Recognition of an AbiEi family antitoxin by a helical minibinder

The target was an AbiEi family antitoxin domain-containing protein from a type IV toxin-antitoxin system of Thermoleophilia, possibly a single domain of it: MPGFRYTQLAERAAETFGYLTGEDARDLGVPMGTLNALARRGQLERVDHGTYRVPLIPPNRLDPYMLATLWPDRRGRISHESALDLYGISDVNPDKIHITVPAGYRTHREIPPLYVLHREDLQPTDQDSFEGVPVVTATKAIRQAHEQRLRRSLVEQAIDEAARGGWLRRREATQLRAELLGEPVA

The starting binder had 67 residues: SKEERIKAIKEYIAETADKIPEMTAKEFYAFQIRLFKKALKNYNSSRTTSYLRYFLSRFERKKAALQ

Predicted structure:
Amino acid sequence: MPGFRYTQLAERAAETFGYLTGEDARDLGVPMGTLNALARRGQLERVDHGTYRVPLIPPNRLDPYMLATLWPDRRGRISHESALDLYGISDVNPDKIHITVPAGYRTHREIPPLYVLHREDLQPTDQDSFEGVPVVTATKAIRQAHEQRLRRSLVEQAIDEAARGGWLRRREATQLRAELLGEPVA
Amino acid sequence: SKEERIKAIKEYIAETADKIPEMTAKEFYAFQIRLFKKALKNYNSSRTTSYLRYFLSRFERKKAALQ
Repeated sequence: MPGFRYTQLAERAAETFGYLTGEDARDLGVPMGTLNALARRGQLERVDHGTYRVPLIPPNRLDPYMLATLWPDRRGRISHESALDLYGISDVNPDKIHITVPAGYRTHREIPPLYVLHREDLQPTDQDSFEGVPVVTATKAIRQAHEQRLRRSLVEQAIDEAARGGWLRRREATQLRAELLGEPVA
Repeated sequence: SKEERIKAIKEYIAETADKIPEMTAKEFYAFQIRLFKKALKNYNSSRTTSYLRYFLSRFERKKAALQ
């Protein structure tokens, strides 16, 4: 019996790098007491209140980013400088993970010091995925970082590298340079 | 791709799941320790390495606390 439920939990967790939240348990009809019992036996690792890791699944190099998107009740999307870092399109080194959540998102929990929450209703066209991690599009990330006064050279780099990497079309890159850097439209 | 990664993990789970009922908690932490040590050899990001070391230390302590 525990093997059936454990396999179901593990397969569900595979979509999020081996992590489970209360939403996953509810969707599978698994009581929270079952998750807690599995954690006490060492068959799940509790990584935060209401968030567990399936130890069977190997760690992902992007685990810290996935966890950040799950912390705000699975409503988080990597954004701003952290999205630039995730895409690898600028030499940014943010000390916190920037996460965009819905404008109406509310929590009584203390926000961990290593996260920055930004409240904004993203359009579907602002949303993307990087190797399974919910992220904003490169275009949105560049605009967000510029609005937070990222240095001009890093904004320039982000546009150039996003275009070279296929995250921006040529016209999009030209438009962003004009909009954010004041460059003429050719 | 995401779909290919998920498929590979599900196949890994299917191949490994028959060992879970046979593991003690101590053996399960030892398995996690091995996975995280392997990951530390392969990942270079300061953020990811800090994450891995934090959990590795926790697993070592929890394993040691089991008799």

The site centred on a proline-rich target loop running from Pro55 to Arg61. Binder helix 1 lay against Leu56 and Ile57 of this loop and the target helix bearing Ala14 and Glu15. Helix 2 followed the loop's prolines, and helix 3 reached from target Pro64 and Ile97 to Glu45. All structures were computer models, and all effects on binding were predicted from them, not measured. Each variant was made from and compared with the reference, the best design up to that point.

The first variant combined Q32V and Y51R. Binder Gln32 had hydrogen-bonded to target Arg53 and touched Pro55, while binder Tyr51 had hydrogen-bonded to target Tyr19 and rested on Asp63, Pro64 and Leu67. The pair was predicted to destabilize the complex greatly. No reliable binding arrangement emerged, so neither mutation could be singled out.

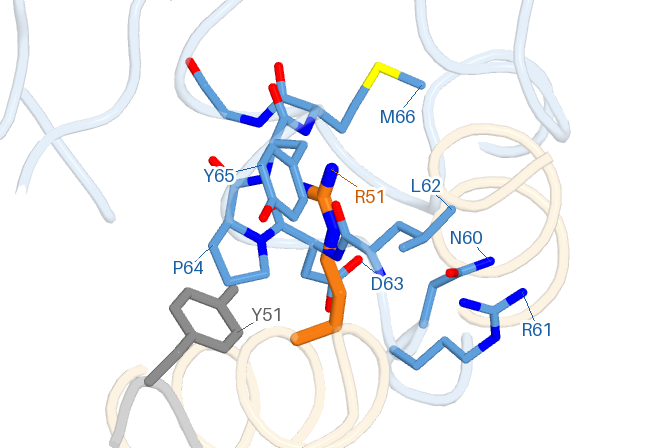
Y51R laid onto the earlier pose, with the old side chain gray, the new one orange, and target residues including Asp63, Pro64 and Leu67 blue. Each close-up shows one of several predicted models, with close polar atoms joined by dashes; only those that persist from model to model count as bonds in the text.

I9R and L35K altered binder Ile9, which lay against target Ala14 and Ile57, and binder Leu35, which met target Pro58. This variant was computed to be highly unfavorable and could not be placed with confidence. Bringing charges into nonpolar contacts was a plausible cause.

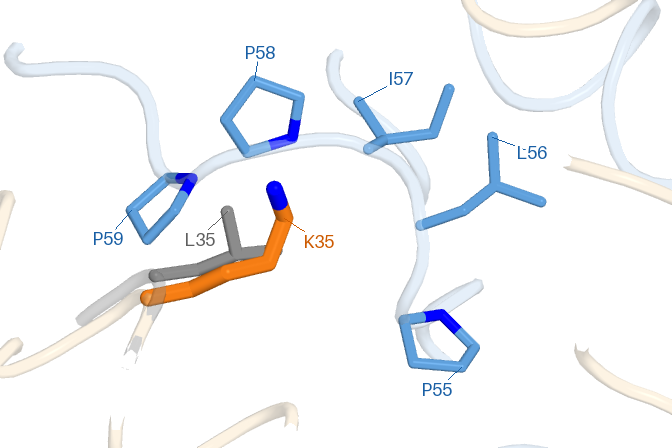
L35K beside the target loop from Pro55 to Pro59.

L52I changed only a binder leucine that rested on target Pro59. It was expected to hurt binding. The isoleucine kept no consistent contact with the target, suggesting that a side chain branched nearer the backbone reached the proline less well.

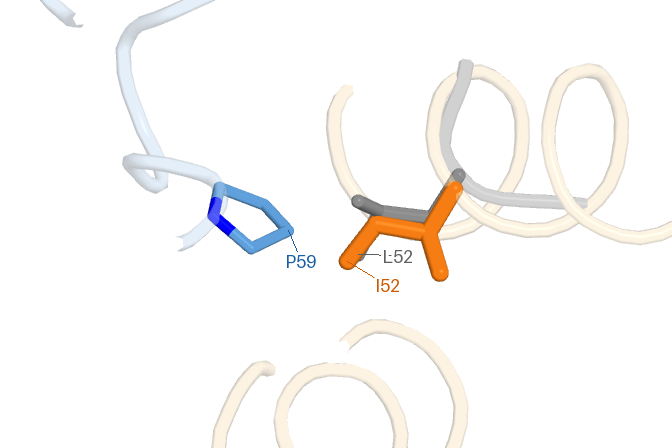
L52I with target Pro59.

F36P and R47K came together. Binder Phe36 had covered target Arg53 and Pro59, and binder Arg47 had lain along target Pro64, Tyr65 and Ile97 while hydrogen-bonding to the Pro94 backbone. Strong destabilization was predicted, with no dependable pose. Proline could have both removed an aromatic contact and distorted helix 2, although its effect was not isolated.

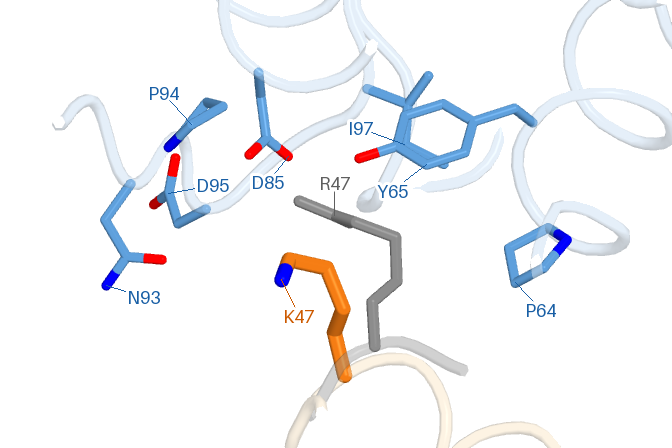
R47K laid onto the earlier pose, near target Pro64, Tyr65, Pro94 and Ile97.

Y29L and A39L put leucine at two positions in binder helix 2. Tyr29 had only grazed target Gly42 and Glu45, and Ala39 had sat against target Pro59. The combination was expected to hurt badly, and its binding geometry was uncertain. Crowding at position 39 was one possible reason.

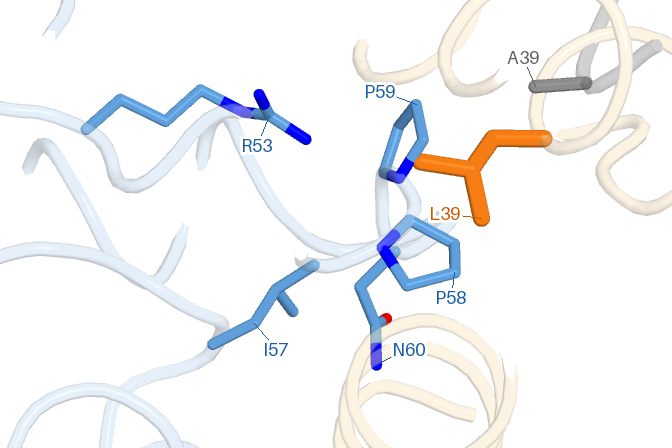
A39L laid onto the earlier pose, near target Arg53, Pro58 and Pro59.

Q32Y and F59Y replaced binder Gln32, the partner of target Arg53 and Pro55, and binder Phe59, which leaned on target Glu45. The computed effect was very unfavorable. Both side chains grew, but without a trustworthy model of the complex a steric explanation remained a guess.

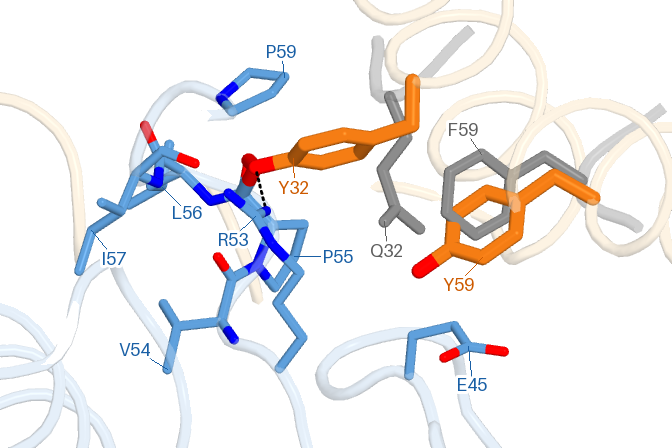
Q32Y and F59Y with target Glu45, Arg53 and Pro55.

R5L was paired with L52V. Binder Arg5 had hydrogen-bonded to the backbone of target Glu131, and binder Leu52 had touched target Pro59. These mutations were predicted to destabilize the complex severely and left no credible pose. Leucine could not supply the side-chain hydrogen bond, and valine may have shared isoleucine's shortcoming at position 52. The starting design remained the reference.

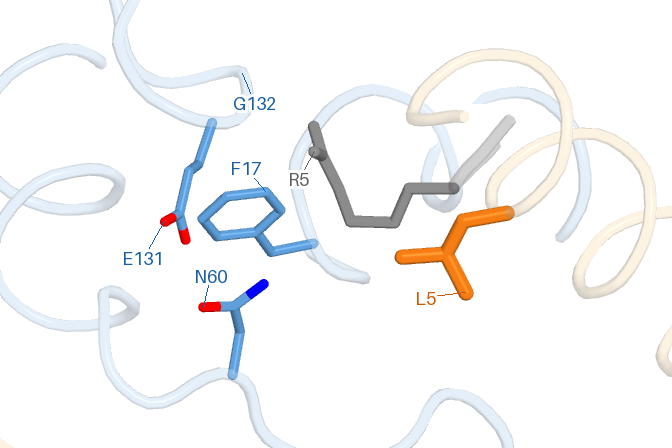
R5L near target Phe17, Glu131 and Gly132.

P21Q and Y51F changed binder Pro21, which had no regular target contact, and binder Tyr51, which bonded to target Tyr19 and lay on Asp63, Pro64 and Leu67. The variant was computed to be favorable and became the reference. Gln21 hydrogen-bonded to the backbone of target Gly3 and touched Gly3 and Tyr6, while Phe51 kept the ring's packing without the hydrogen bond. The hydroxyl thus appeared dispensable, and removing a proline may have eased helix 1, but the credit could not be divided.

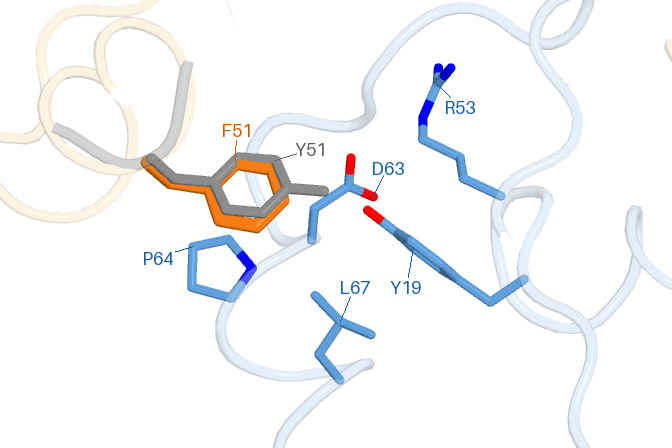
Y51F among target Tyr19, Asp63, Pro64 and Leu67.

R47A and K62H replaced binder Arg47, which contacted target Pro64, Tyr65, Pro94 and Ile97, and binder Lys62, which formed a salt bridge with target Glu45. Together they were expected to hurt. Ala47 reached only Ile97, and His62 scarcely met Glu45. Reduced packing, the missing salt bridge or both could have been responsible.

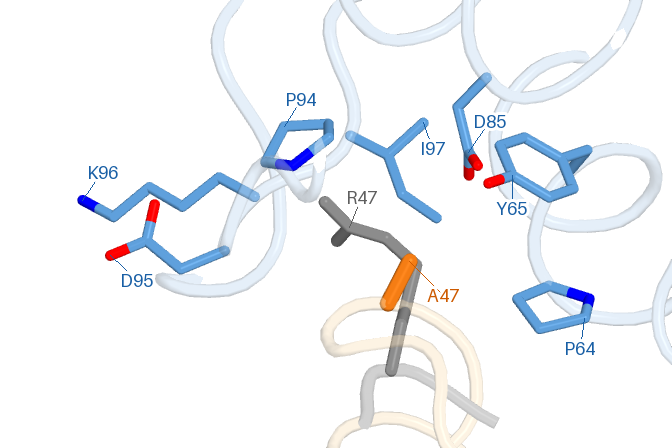
R47A near target Pro64, Tyr65, Pro94 and Ile97.

K10F and F59M affected binder Lys10 and Phe59, which lay against target Glu11 and Glu45, respectively. A large destabilization was predicted, and the binder could not be positioned reliably. Phenylalanine may have suited the acidic target helix less well than lysine, but no contacts were available to test that idea.

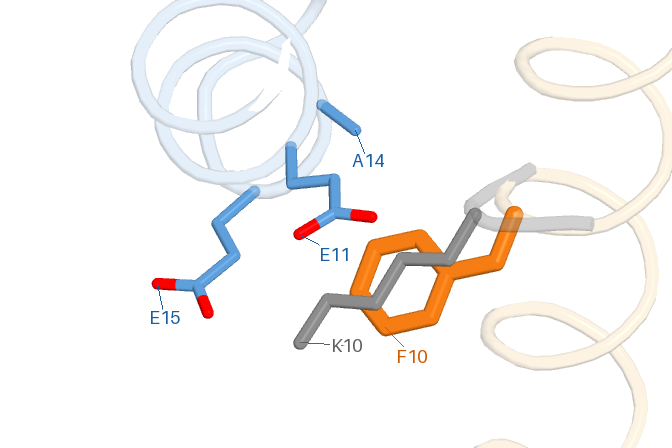
K10F beside target Glu11, Ala14 and Glu15.

L35F and F59K changed binder Leu35, then touching target Leu56 and Pro58, and binder Phe59, next to target Glu45. Predicted binding was about the same, and the reference was kept. Phe35 still met Pro58 and Lys59 formed a salt bridge with Glu45, while some packing elsewhere was lost. Either both positions tolerated the exchange or opposing effects cancelled.

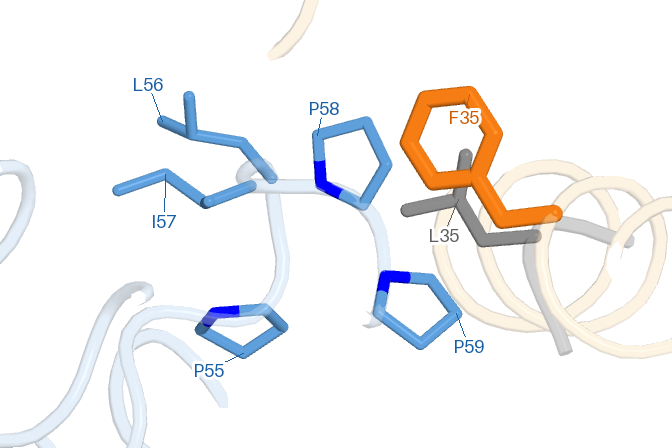
L35F beside target Leu56, Pro58 and their loop neighbours.

T48P replaced binder Thr48, which nestled against target Arg61 and hydrogen-bonded to its backbone. This mutation alone was computed to be strongly unfavorable. Pro48 merely brushed target Pro64, and binder Arg47 now lay close to the like charge of target Arg61. The lost hydrogen bond and a disturbed start to helix 3 probably contributed.

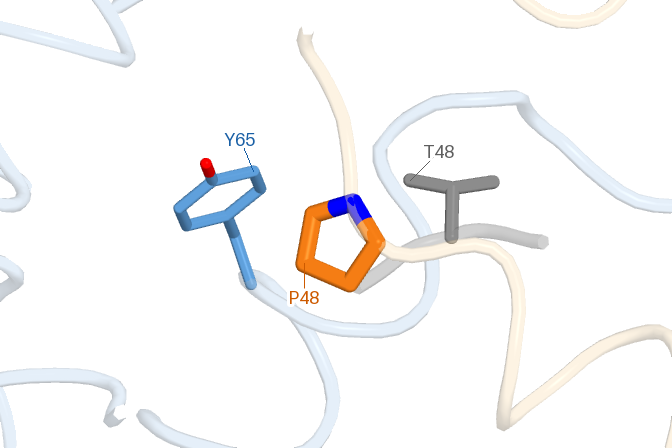
T48P near target Tyr65, with the old binder laid onto the new pose.

I6V and R47V shortened binder Ile6, which touched target Glu15, and binder Arg47, which spanned target Pro64, Tyr65 and Ile97 and bonded to the Pro94 backbone. The pair was predicted to stabilize the complex and was carried forward. Val6 met target Ala14 as well as Glu15, and binder Val47 fitted against target Pro64, Asp95, Lys96 and Ile97. Valine seemed to fill this patch more fully than alanine had, with no need for a charge, though either mutation might have supplied the gain.

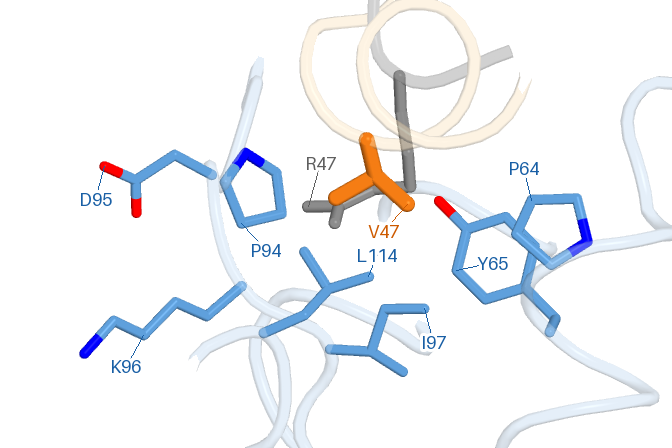
R47V among target Pro64, Asp95, Lys96 and Ile97.

K2M was combined with Q32R. Binder Lys2 had touched target Glu131 and Gly132, with a backbone hydrogen bond to Glu131, and binder Gln32 had rested on target Pro55. The variant was expected to hurt binding. Met2 lay against target Glu15 and Gly132, and Arg32 kept Pro55 while adding a salt bridge to target Glu45. Binder Phe28, however, lost target Gly42 and Gln43, which together with the loss at Glu131 may have outweighed the new ion pair.

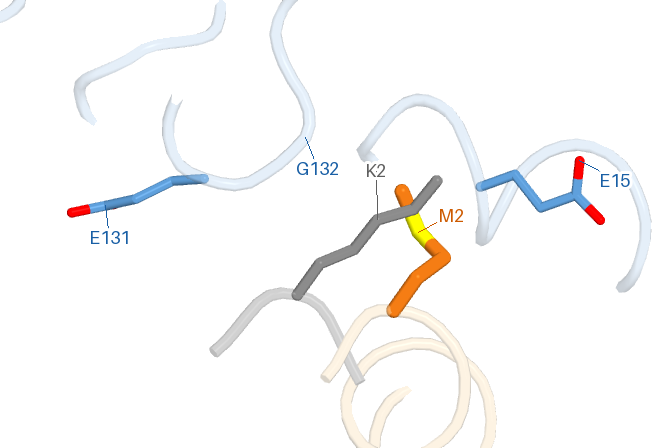
K2M near target Glu15, Glu131 and Gly132.

F36D exchanged the binder ring that covered target Arg53 and Pro59 for a carboxylate. It was predicted to destabilize the complex sharply. Asp36 made only glancing contact with Pro59 and no salt bridge with Arg53. This spot apparently called for a broad nonpolar surface despite the nearby positive charge.

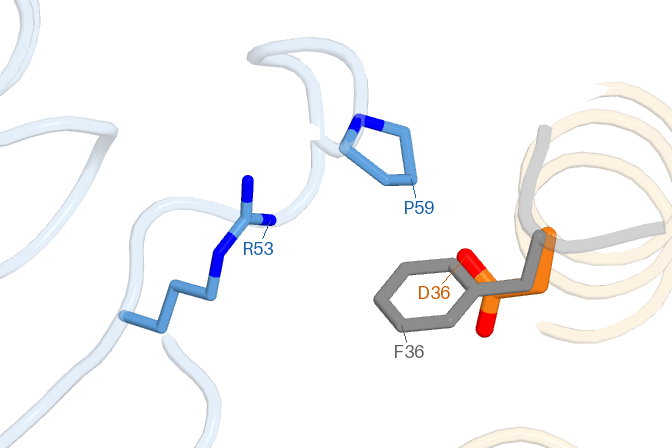
F36D with target Arg53 and Pro59.

F31L replaced binder Phe31, which lay against target Leu56. The mutation was expected to help greatly, and the variant became the reference. Leu31 touched the same residue, while binder Ile13 lost contact with target Leu56 and Ile57. The contacts did not explain the gain, although a smaller side chain may have let the helices settle more comfortably.

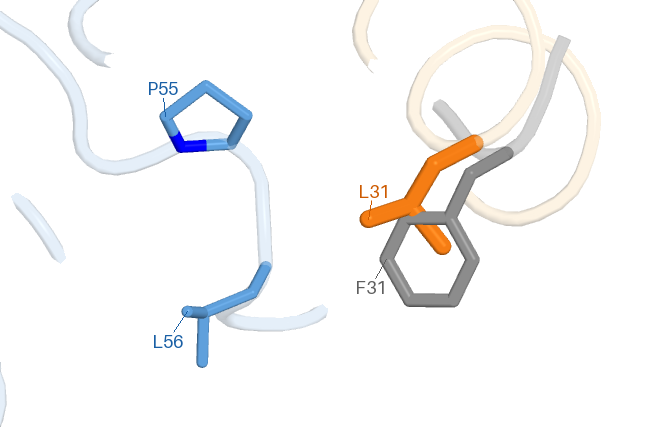
F31L beside target Pro55 and Leu56.

R58Y altered binder Arg58, which formed a salt bridge with target Glu45 and a hydrogen bond to the backbone of target Arg46. The result was computed to be very unfavorable. Tyr58 lay against Glu45 and hydrogen-bonded to it, but this neutral contact seemed a poor substitute for the charge pair and backbone bond.

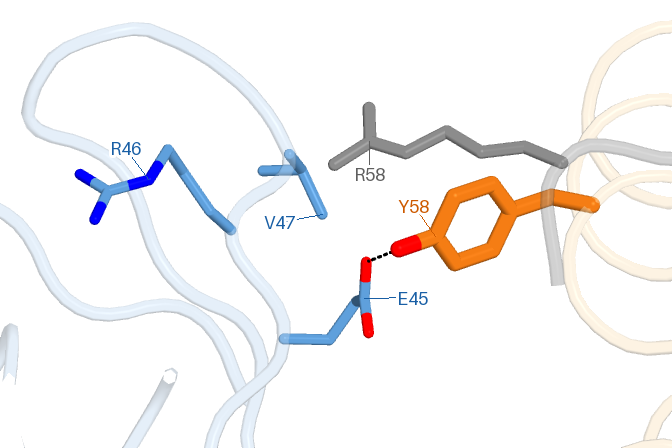
R58Y with target Glu45, Arg46 and Val47.

F28L and V47L changed binder Phe28, which covered target Gly42, Gln43 and Pro55, and binder Val47, which met target Pro64, Asp95, Lys96 and Ile97. The predicted stability of the complex was essentially unchanged, so neither was adopted. Leu28 kept Gly42 and Gln43, and Leu47 touched target Pro64, Tyr65, Ile97 and Leu114. Both sites appeared to accept another nonpolar shape, at least in combination.

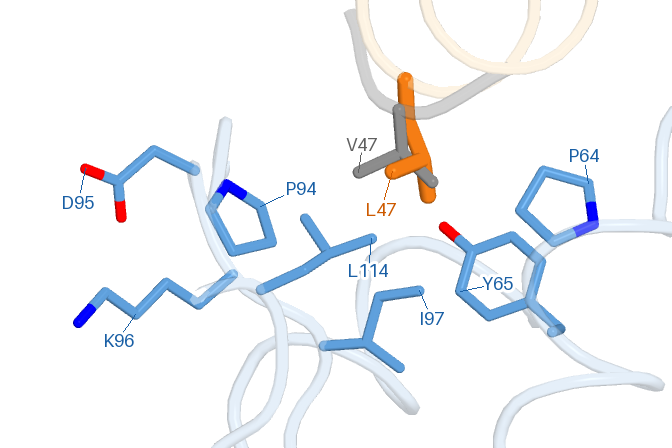
V47L among target Pro64, Tyr65, Ile97 and Leu114.

The best design overall carried I6V, P21Q, F31L, R47V and Y51F. Its interface was modelled with confidence, and its binding was computed to be far more favorable than that of the starting design.

Its sequence was: SKEERVKAIKEYIAETADKIQEMTAKEFYALQIRLFKKALKNYNSSVTTSFLRYFLSRFERKKAALQ

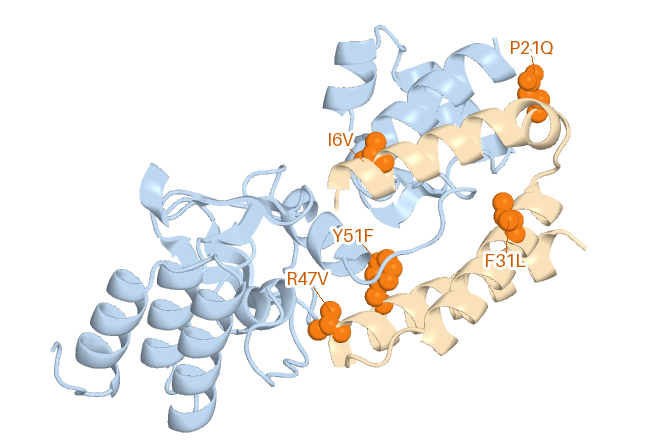
The whole final complex, with the target pale blue, the binder pale orange and the side chains that differ from the start as orange spheres.

For this target, the predictions favored closely fitted nonpolar side chains along the loop from Pro55 to Pro59. Single mutations gave the clearest preferences: leucine over phenylalanine at binder position 31, phenylalanine over aspartate at 36, and leucine over isoleucine at 52. They also favored keeping two polar anchors on the binder, Thr48 at the backbone of target Arg61 and Arg58 at target Glu45. Less directly, paired mutations supported valine or leucine at binder position 47, phenylalanine at 51, valine at 6 and glutamine at 21, along with retention of Gln32 and of Lys10 and Lys62 facing target glutamates. The predictions argued against introducing proline into the contacting helices, placing charges on nonpolar patches, or assuming that a new salt bridge would repay the packing lost around it.